Mutating a minibinder against ribosomal protein uL22

How does a small helical protein grip a surface of strands and loops where lysines and arginines lie among greasy side chains and backbone polar groups? Burying the greasy parts pays, but any charge or hydrogen-bonding group stripped of water needs a new partner. Such a site lies on our target, the large ribosomal subunit protein uL22.

Target sequence: MEAKTAQAVAKYVRTSPRKVRQVIDLIRGKSVADAFAILKFTPVKSAADVAKVLKSAVANAEHNYEMNTADLYVQTCFVDQGPSMKRISPRAQGRADVIKKRMSHITVIVAEKPAKPAAAKKDPKAAAAKADANAGTKEG

Starting binder, 75 residues: GNPYEEESEEDVDNMADFGVDEVREFLEEGDLSEKEFEAFMEMFFKQMPGFDEKFKRKVYRRVYKAWKELKKERQ

Predicted structure:
């Protein structure tokens, strides 16, 4: 049985590959939930661009393979250099205004997590059993 | 492999945003006449030979609309 993946690509994103890479490196290998949280608390434009691509990859996973978001992680993500655009002034001013603007193509691939036991850390029954003796008052 | 040939509305938005930012920067340097705008758009699309005319028209319309609005904001 092969692991299913879903991907999304955003093309012509108006951010340099280096700026995007800094954000993408933060989410590689993370669960989708953790990745979105990381992107939410990263206050740069590149994070918003990456979050949109991640959202699209998750939507593709849900629509095409009926995967559950809770089971997804960022398996692979990378940025490719898109076209380098020269800014050529439309004014006939006689100066050589060669400013290169870089674009990025962002790819995010999500996959189902490897078969791992469910995390028992969020088991309310276990917490309730532990809290039997703790009638703790947290009232300050 | 992702087949990259189908341009989405998001792709149009991204490319148009690039064009709008360029126009905004030009307007910071001074007014941008219609002839100058058309020259910019022509050179802009020359750098993108792989796009079909429908895609280019969508991008053009969005950048044109933004240019007109940005000119009004500048007085």
């Amino acid at each position: 049985m092969e692991a299913k993946t879903a991907q999304a690509v955003a093309k012509y994103v108006r951010t340099s590959p280096r700026k995007v890479r800094q954000v993408i490196d933060l989410i590689r290998g993370k669960s989708v939930a953790d990745a979105f949280a990381i992107l939410k608390f990263t206050p740069v434009k590149s994070a918003a661009d990456v979050a949109k691509v991640l959202k699209s990859a998750v939507a593709n996973a849900e629509h095409n393979y009926e995967m559950n978001t809770a089971d997804l992680y960022v398996q692979t993500c990378f940025v490719d250099q898109g076209p380098s655009m020269k800014r050529i002034s439309p004014r006939a001013q006689g100066r050589a205004d060669v400013i290169k603007k870089r674009m990025s193509h962002i790819t995010v691939i999500v996959a189902e997590k490897p078969a791992k036991p469910a995390a028992a850390k969020k088991d309310p029954k276990a917490a309730a059993a532990k809290a039997d003796a703790n009638a703790g008052t947290k009232e300050g | 492999g992702n087949p990259y040939e189908e341009e989405s509305e998001e792709d149009v938005d991204n490319m148009a945003d690039f064009g709008v930012d360029e126009v905004r920067e030009f307007l910071e340097e001074g007014d941008l006449s219609e002839k100058e705008f058309e020259a910019f758009m022509e050179m802009f699309f020359k750098q993108m030979p792989g796009f079909d005319e429908k895609f280019k028209r969508k991008v053009y319309r969005r950048v044109y609309k933004a240019w007109k609005e940005l000119k009004k904001e500048r007085q």

All structures and changes in binding here are computed predictions, and none is measured. Each candidate is compared with the template, the best design so far. Mutations always refer to the binder.

1. With M15I/F26N, the binder is predicted to hold the target more firmly. In helix 1, Ile15 keeps methionine's contacts with target Tyr12 and Met103. Asn26 trades phenylalanine's contacts along target Arg87, Ser89, Pro90 and Arg91 for a hydrogen bond to the Ile88 backbone. Binder Glu22, Phe40 and Phe44 also reach Ile88, which may offset lost salt bridges to target Arg87 and Arg91. Both mutations enter the template.

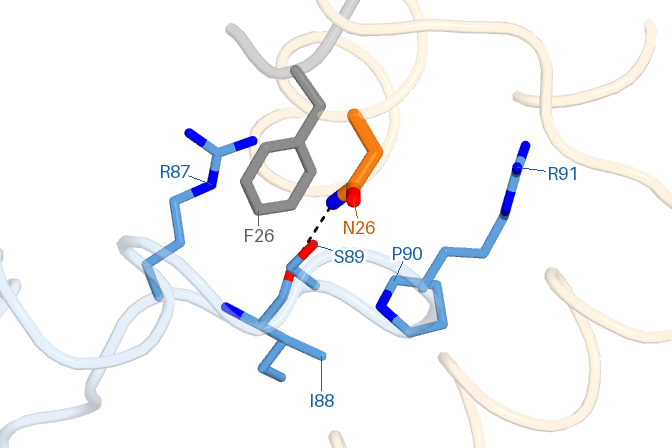
F26N beside target Arg87, Ile88, Ser89, Pro90 and Arg91, with the old side chain gray, the new orange and target residues blue. Dashes in these pictures mark polar contacts in a single prediction; the text follows the consensus of the predictions, so the two can differ.

2. The predicted outcome of N26M/Q47E is a loss of engagement. Methionine cannot replace Asn26's side-chain hydrogen bonding. Gln47, in helix 2, lies against target Met85 and bonds to the Lys86 backbone, and glutamate lacks its amide donor. The candidate has no reliable modelled placement, so its new contacts are unknown.

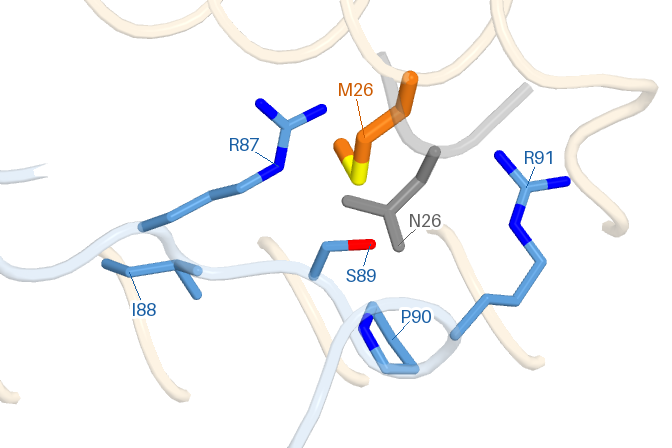
N26M beside target Arg87 through Arg91.

3. The E7P/D17E/F44A variant is predicted to be a far weaker binder than the template. Binder Glu7 only grazes the target, while Asp17 rests against target Arg14 and Phe44 covers Met85 and Ile88. Removing that ring from helix 2 plausibly costs nonpolar burial, but the complex is too uncertain to confirm it.

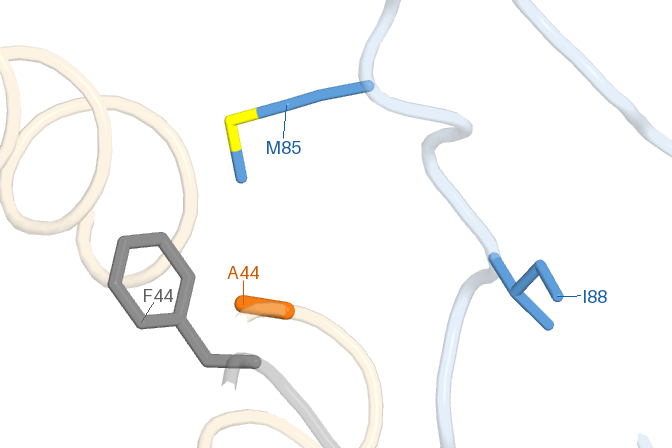
F44A with target Met85 and Ile88.

4. Modelled with the target, E7Y/Q47E seems a weaker binder. It puts a ring in the N-terminal loop near target Lys11 and Tyr12, and again replaces the amide that bonds to the target's Lys86 backbone. No dependable pose emerges, and the Gln47 change is only a suspect.

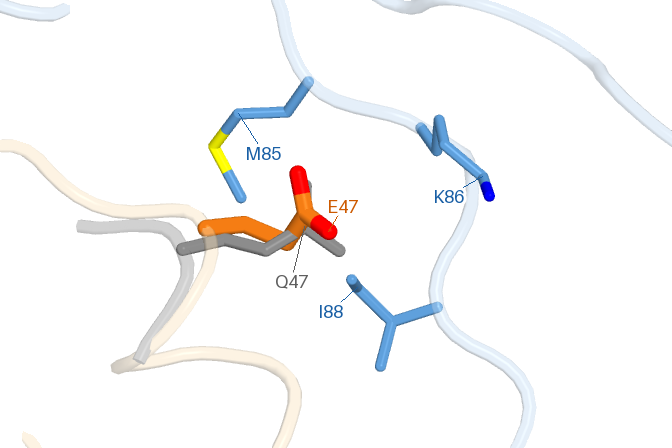
Q47E with target Met85, Lys86 and Ile88.

5. With D11Y/N26F, the binder is expected to hold the target less firmly. Asp11, in helix 1, touches target Tyr12 and forms a salt bridge with Lys11, which neutral tyrosine cannot do. Position 26 returns to its starting ring. The binding mode is unresolved, so neither effect can be traced.

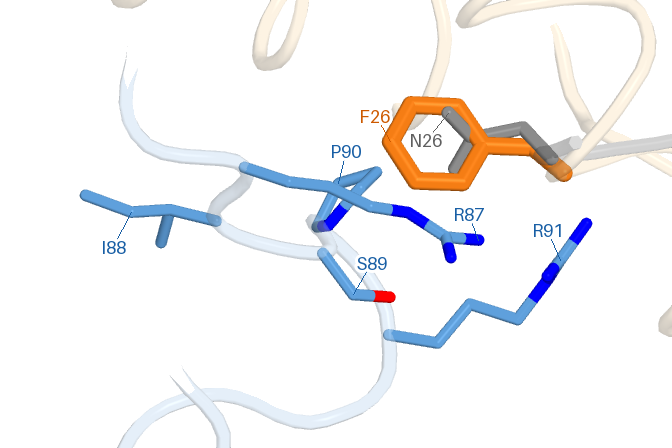
N26F beside target Arg87 through Arg91.

6. For Y4S/E7I/N26G, the computed outcome is a loss. Serine removes the loop ring resting on target Val9, and isoleucine replaces the peripheral Glu7. Glycine removes the Asn26 side chain and may loosen helix 1, though no trustworthy complex is available to show it.

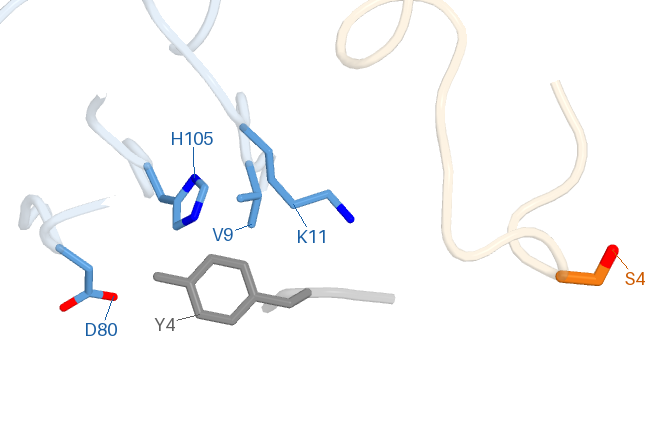
Y4S, overlaid on the template's pose, with target Val9, Lys11, Asp80 and His105.

7. The G1Y/Q47L variant is a weaker binder in prediction. Binder Gly1 has no lasting contact to lose. Leucine could still cover target Met85, but its side chain cannot hydrogen-bond to the Lys86 backbone. That may matter, although the candidate's position is uncertain.

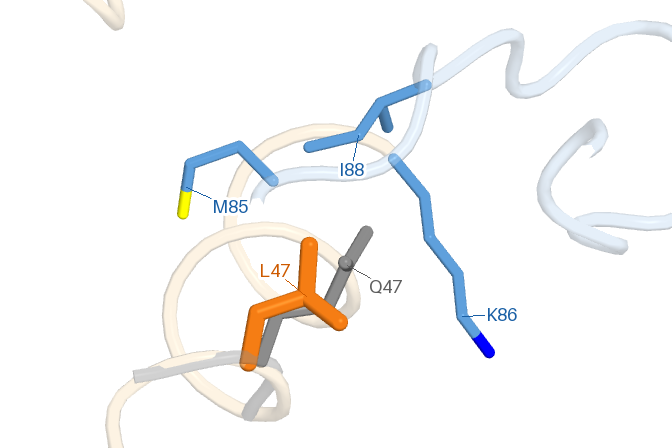
Q47L with target Met85, Lys86 and Ile88.

8. In the model, D11Q/N14S/N26T appears to be a far weaker binder. Gln11 gives up the charge that pairs with target Lys11. Ser14 and Thr26 may be too short to copy the asparagines' bonds to the target backbone at Lys11 and Ile88. With no settled pose, these costs cannot be separated.

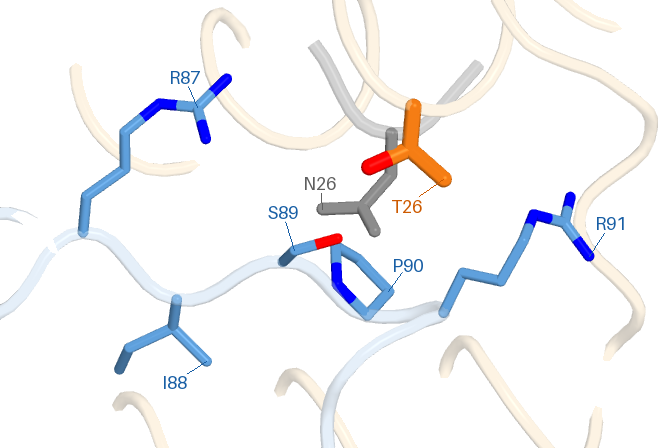
N26T beside target Arg87 through Arg91.

9. With N14Y/D21E, the predicted hold on the target is less firm. In helix 1, a bulky ring replaces the amide that fits against target Tyr12 and the Lys11 backbone. Glu21 keeps the charge that pairs with target Arg14 but reaches further. Poor fit is plausible, though the model cannot place this candidate reliably.

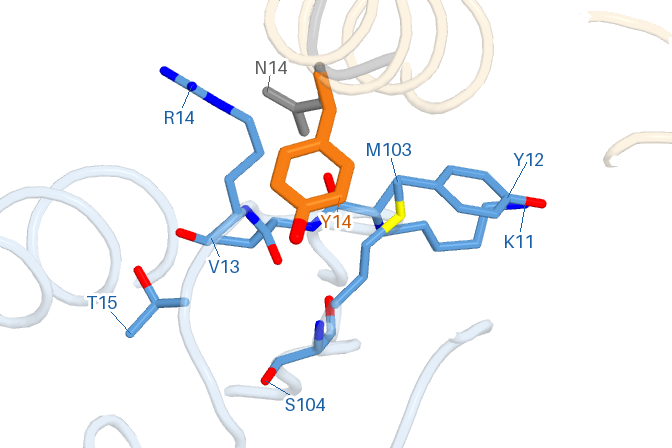
N14Y, overlaid on the template's pose, with target Lys11 through Thr15, Met103 and Ser104.

10. The expected outcome of E6K/E22N/Q47E is poorer engagement. Lys6 puts a positive charge near target Lys11. Asn22 shortens and neutralizes a helix 1 residue that pairs with target Lys101 and bonds to the Ile88 backbone, and the Gln47 amide goes too. Each could hurt, and the resulting contacts remain unknown.

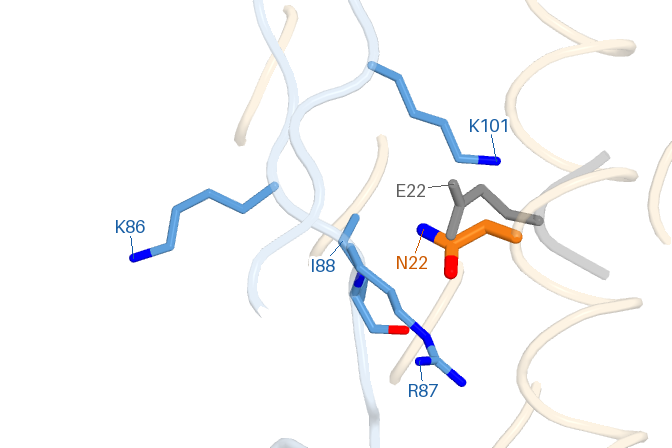
E22N with target Lys86, Arg87, Ile88 and Lys101.

11. The N26K/E29D/A39M variant is computed to bind more weakly than the template. Lys26 brings positive charge near target Arg87, while Asp29 shortens the acid paired with that arginine. Met39 adds bulk in helix 2 beside target Pro90. Repulsion or crowding may be responsible, but the pose is too doubtful to tell.

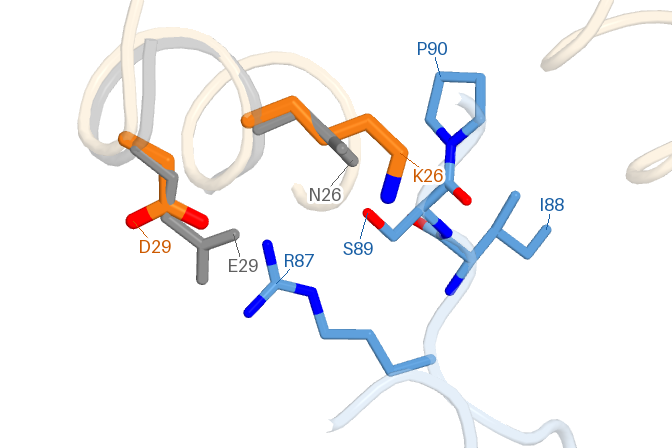
N26K and E29D, overlaid on the template's pose, with target Arg87 through Pro90.

12. Modelled in complex, E36A/F40A/Q47A looks like a weaker binder. The alanines strip helix 2 of a salt bridge to target Arg91, a ring against Ile88 and Pro90, and the amide at Met85 and Lys86. No clear placement results, and the loss cannot be assigned to one position.

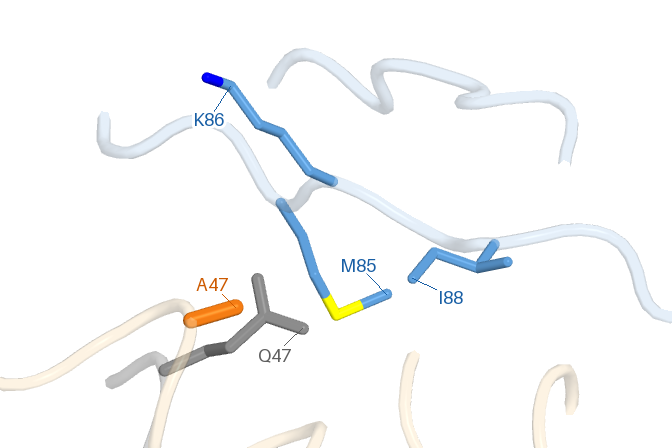
Q47A with target Met85, Lys86 and Ile88.

13. With E7Y/N26M/F40Y, the binder is predicted to grip more firmly, and its pose shifts. Tyr7 now rests on target Tyr12. Met26 exchanges the Ile88 hydrogen bond for packing against target Arg87 and Pro90, and Tyr40 moves from Ile88 and Pro90 to Arg87, whose hydrocarbon stem and flat tip can suit such neighbors. Binder Glu22 gains salt bridges to target Arg14 and Arg87, and Glu25 to Arg14, while those from binder Asp21 and Glu36 disappear, as does Glu22's bond to Ile88. This becomes the template. E7Y and N26M each lost alongside Q47E, which suggests that their partners matter.

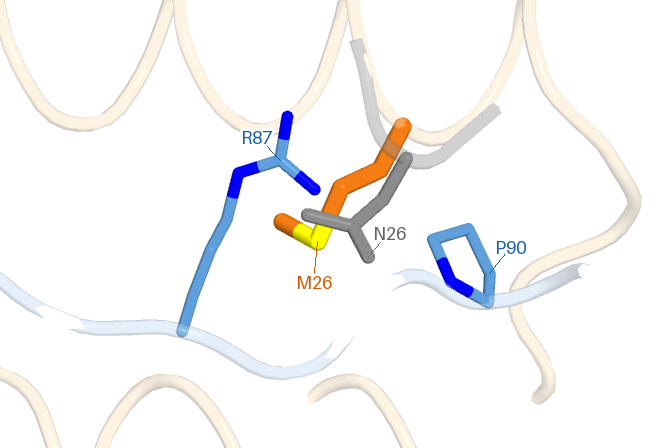
N26M with target Arg87 and Pro90, the template overlaid on the candidate's pose.

14. The modelled outcome of I15M/F18D is a large loss. Position 15, against target Tyr12, returns to its starting methionine. Phe18, in helix 1, spans target Arg14, Met85, Lys101 and Met103. Aspartate might seem to suit the basic pair, but it probably leaves the methionines uncovered. No credible pose is available to check.

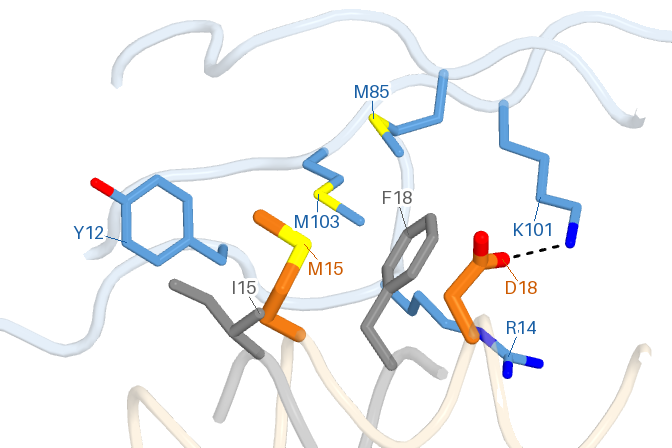
F18D and I15M with target Tyr12, Arg14, Met85, Lys101 and Met103.

15. The M48L/V63A variant is predicted to be a stronger binder and becomes the template. In the loop after helix 2, Leu48 keeps methionine's contact with target Met85 but drops Tyr12. Position 63, in helix 3, has no persistent target contact before or after. The contacts do not explain the gain.

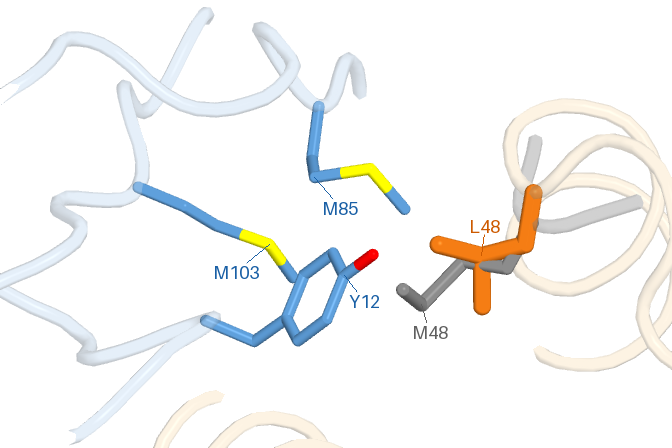
M48L with target Tyr12, Met85 and Met103.

16. As modelled, F18Y/M43I seems a far weaker binder. Tyr18 still meets target Arg14, Met85 and Met103, and position 43 in helix 2 still only brushes the target. Binder Asn14 loses its packing against target Tyr12. Such small changes hardly account for the drop, though a hydroxyl may be unwelcome near the methionines, or isoleucine may disturb the helix.

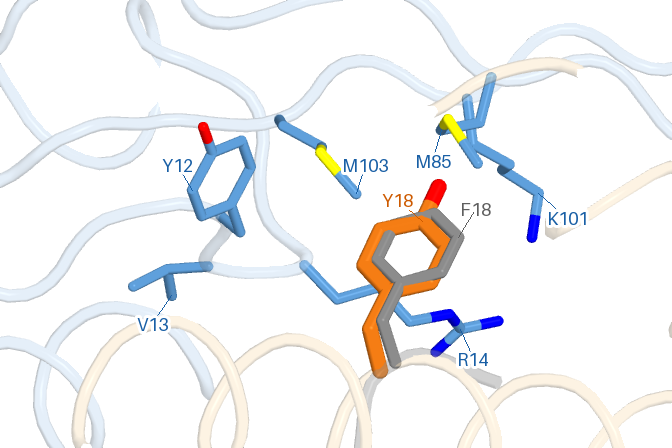
F18Y with target Tyr12, Val13, Arg14, Met85, Lys101 and Met103.

17. With F18M/Q47E, the binder is expected to hold the target far less firmly, and its placement is unclear. Met18 stays nonpolar but lacks the flat ring that covers target Arg14, Met85 and Met103, while Glu47 removes the amide at Lys86. The site may need phenylalanine's shape as well as its greasiness.

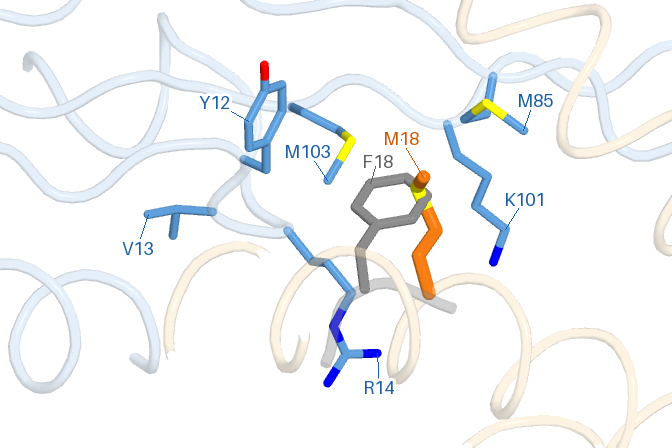
F18M with target Tyr12, Val13, Arg14, Met85, Lys101 and Met103.

18. For E25Q/Q47E, predicted engagement falls. In helix 1, Gln25 replaces salt bridges to target Arg14, Arg87 and Lys101 with a hydrogen bond to Lys101. Glu47 stays on target Met85 but loses Lys86, including the backbone bond, as expected when a donor is removed. Binder Asp21 regains its salt bridge to target Arg14 and Glu22 leans on Lys101, apparently without compensating.

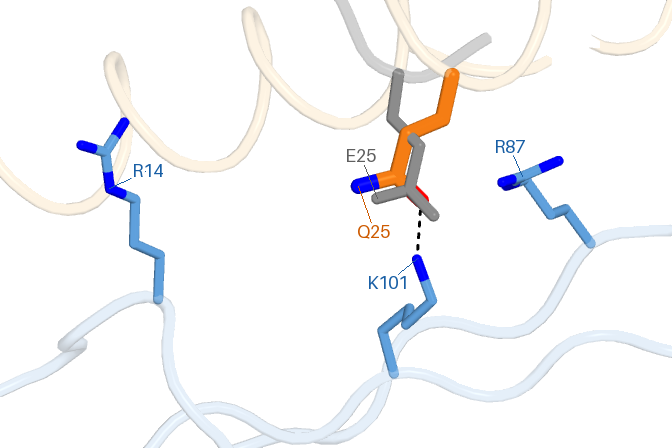
E25Q with target Arg14, Arg87 and Lys101.

19. The L27F/E36Q/F55Y variant is computed to be a stronger binder and becomes the template. Glu36 has no stable contact in the preceding template, whereas Gln36 rests against target Pro90 and bonds to its backbone, plausibly through the new amide donor. Positions 27 and 55, in helices 1 and 3, make no lasting target contact either way, but could contribute through the fold.

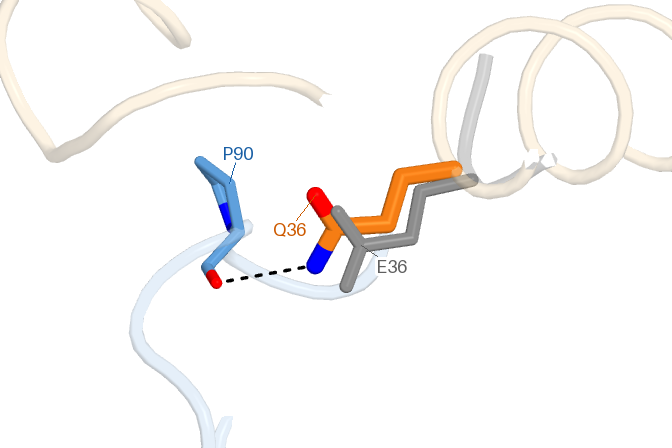
E36Q with target Pro90.

Candidate 19 is the best design overall, predicted to bind far better than the start, with a confidently modelled interface. It carries E7Y/M15I/F26M/L27F/E36Q/F40Y/M48L/F55Y/V63A.

Final binder: GNPYEEYSEEDVDNIADFGVDEVREMFEEGDLSEKQFEAYMEMFFKQLPGFDEKYKRKVYRRAYKAWKELKKERQ

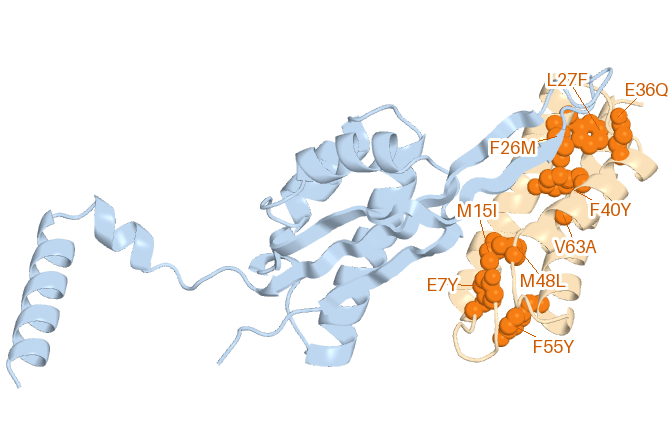
The final complex, with the target pale blue, the binder pale orange and side chains that differ from the start as orange spheres.

What does this target want? Since mutations always come in groups, each preference is an inference. The predictions favor nonpolar cover for the strand surface: binder Phe18 over target Arg14, Met85 and Met103, Phe44 and Leu48 on Met85, and Tyr7, Asp11 and Ile15 around Tyr12. Beside this patch, they favor acids at binder positions 22 and 25 facing target Arg14, Arg87 and Lys101, with Glu29 also pairing with Arg87.

They also favor neutral amides at binder positions 14, 36 and 47, bonding to the target backbone at Lys11, Pro90 and Lys86. Position 26 depends on context, with asparagine serving in one pose and methionine, alongside Tyr40 at target Arg87, in the final one.

The predictions argue against replacing Phe18, even with tyrosine or methionine, against trimming helix 2's contacts to alanine, and against neutralizing the binder's paired acids. Every candidate that replaces Gln47 also fares worse, so even on this basic target, an acid is a poor bet where the backbone appears to want a hydrogen-bond donor.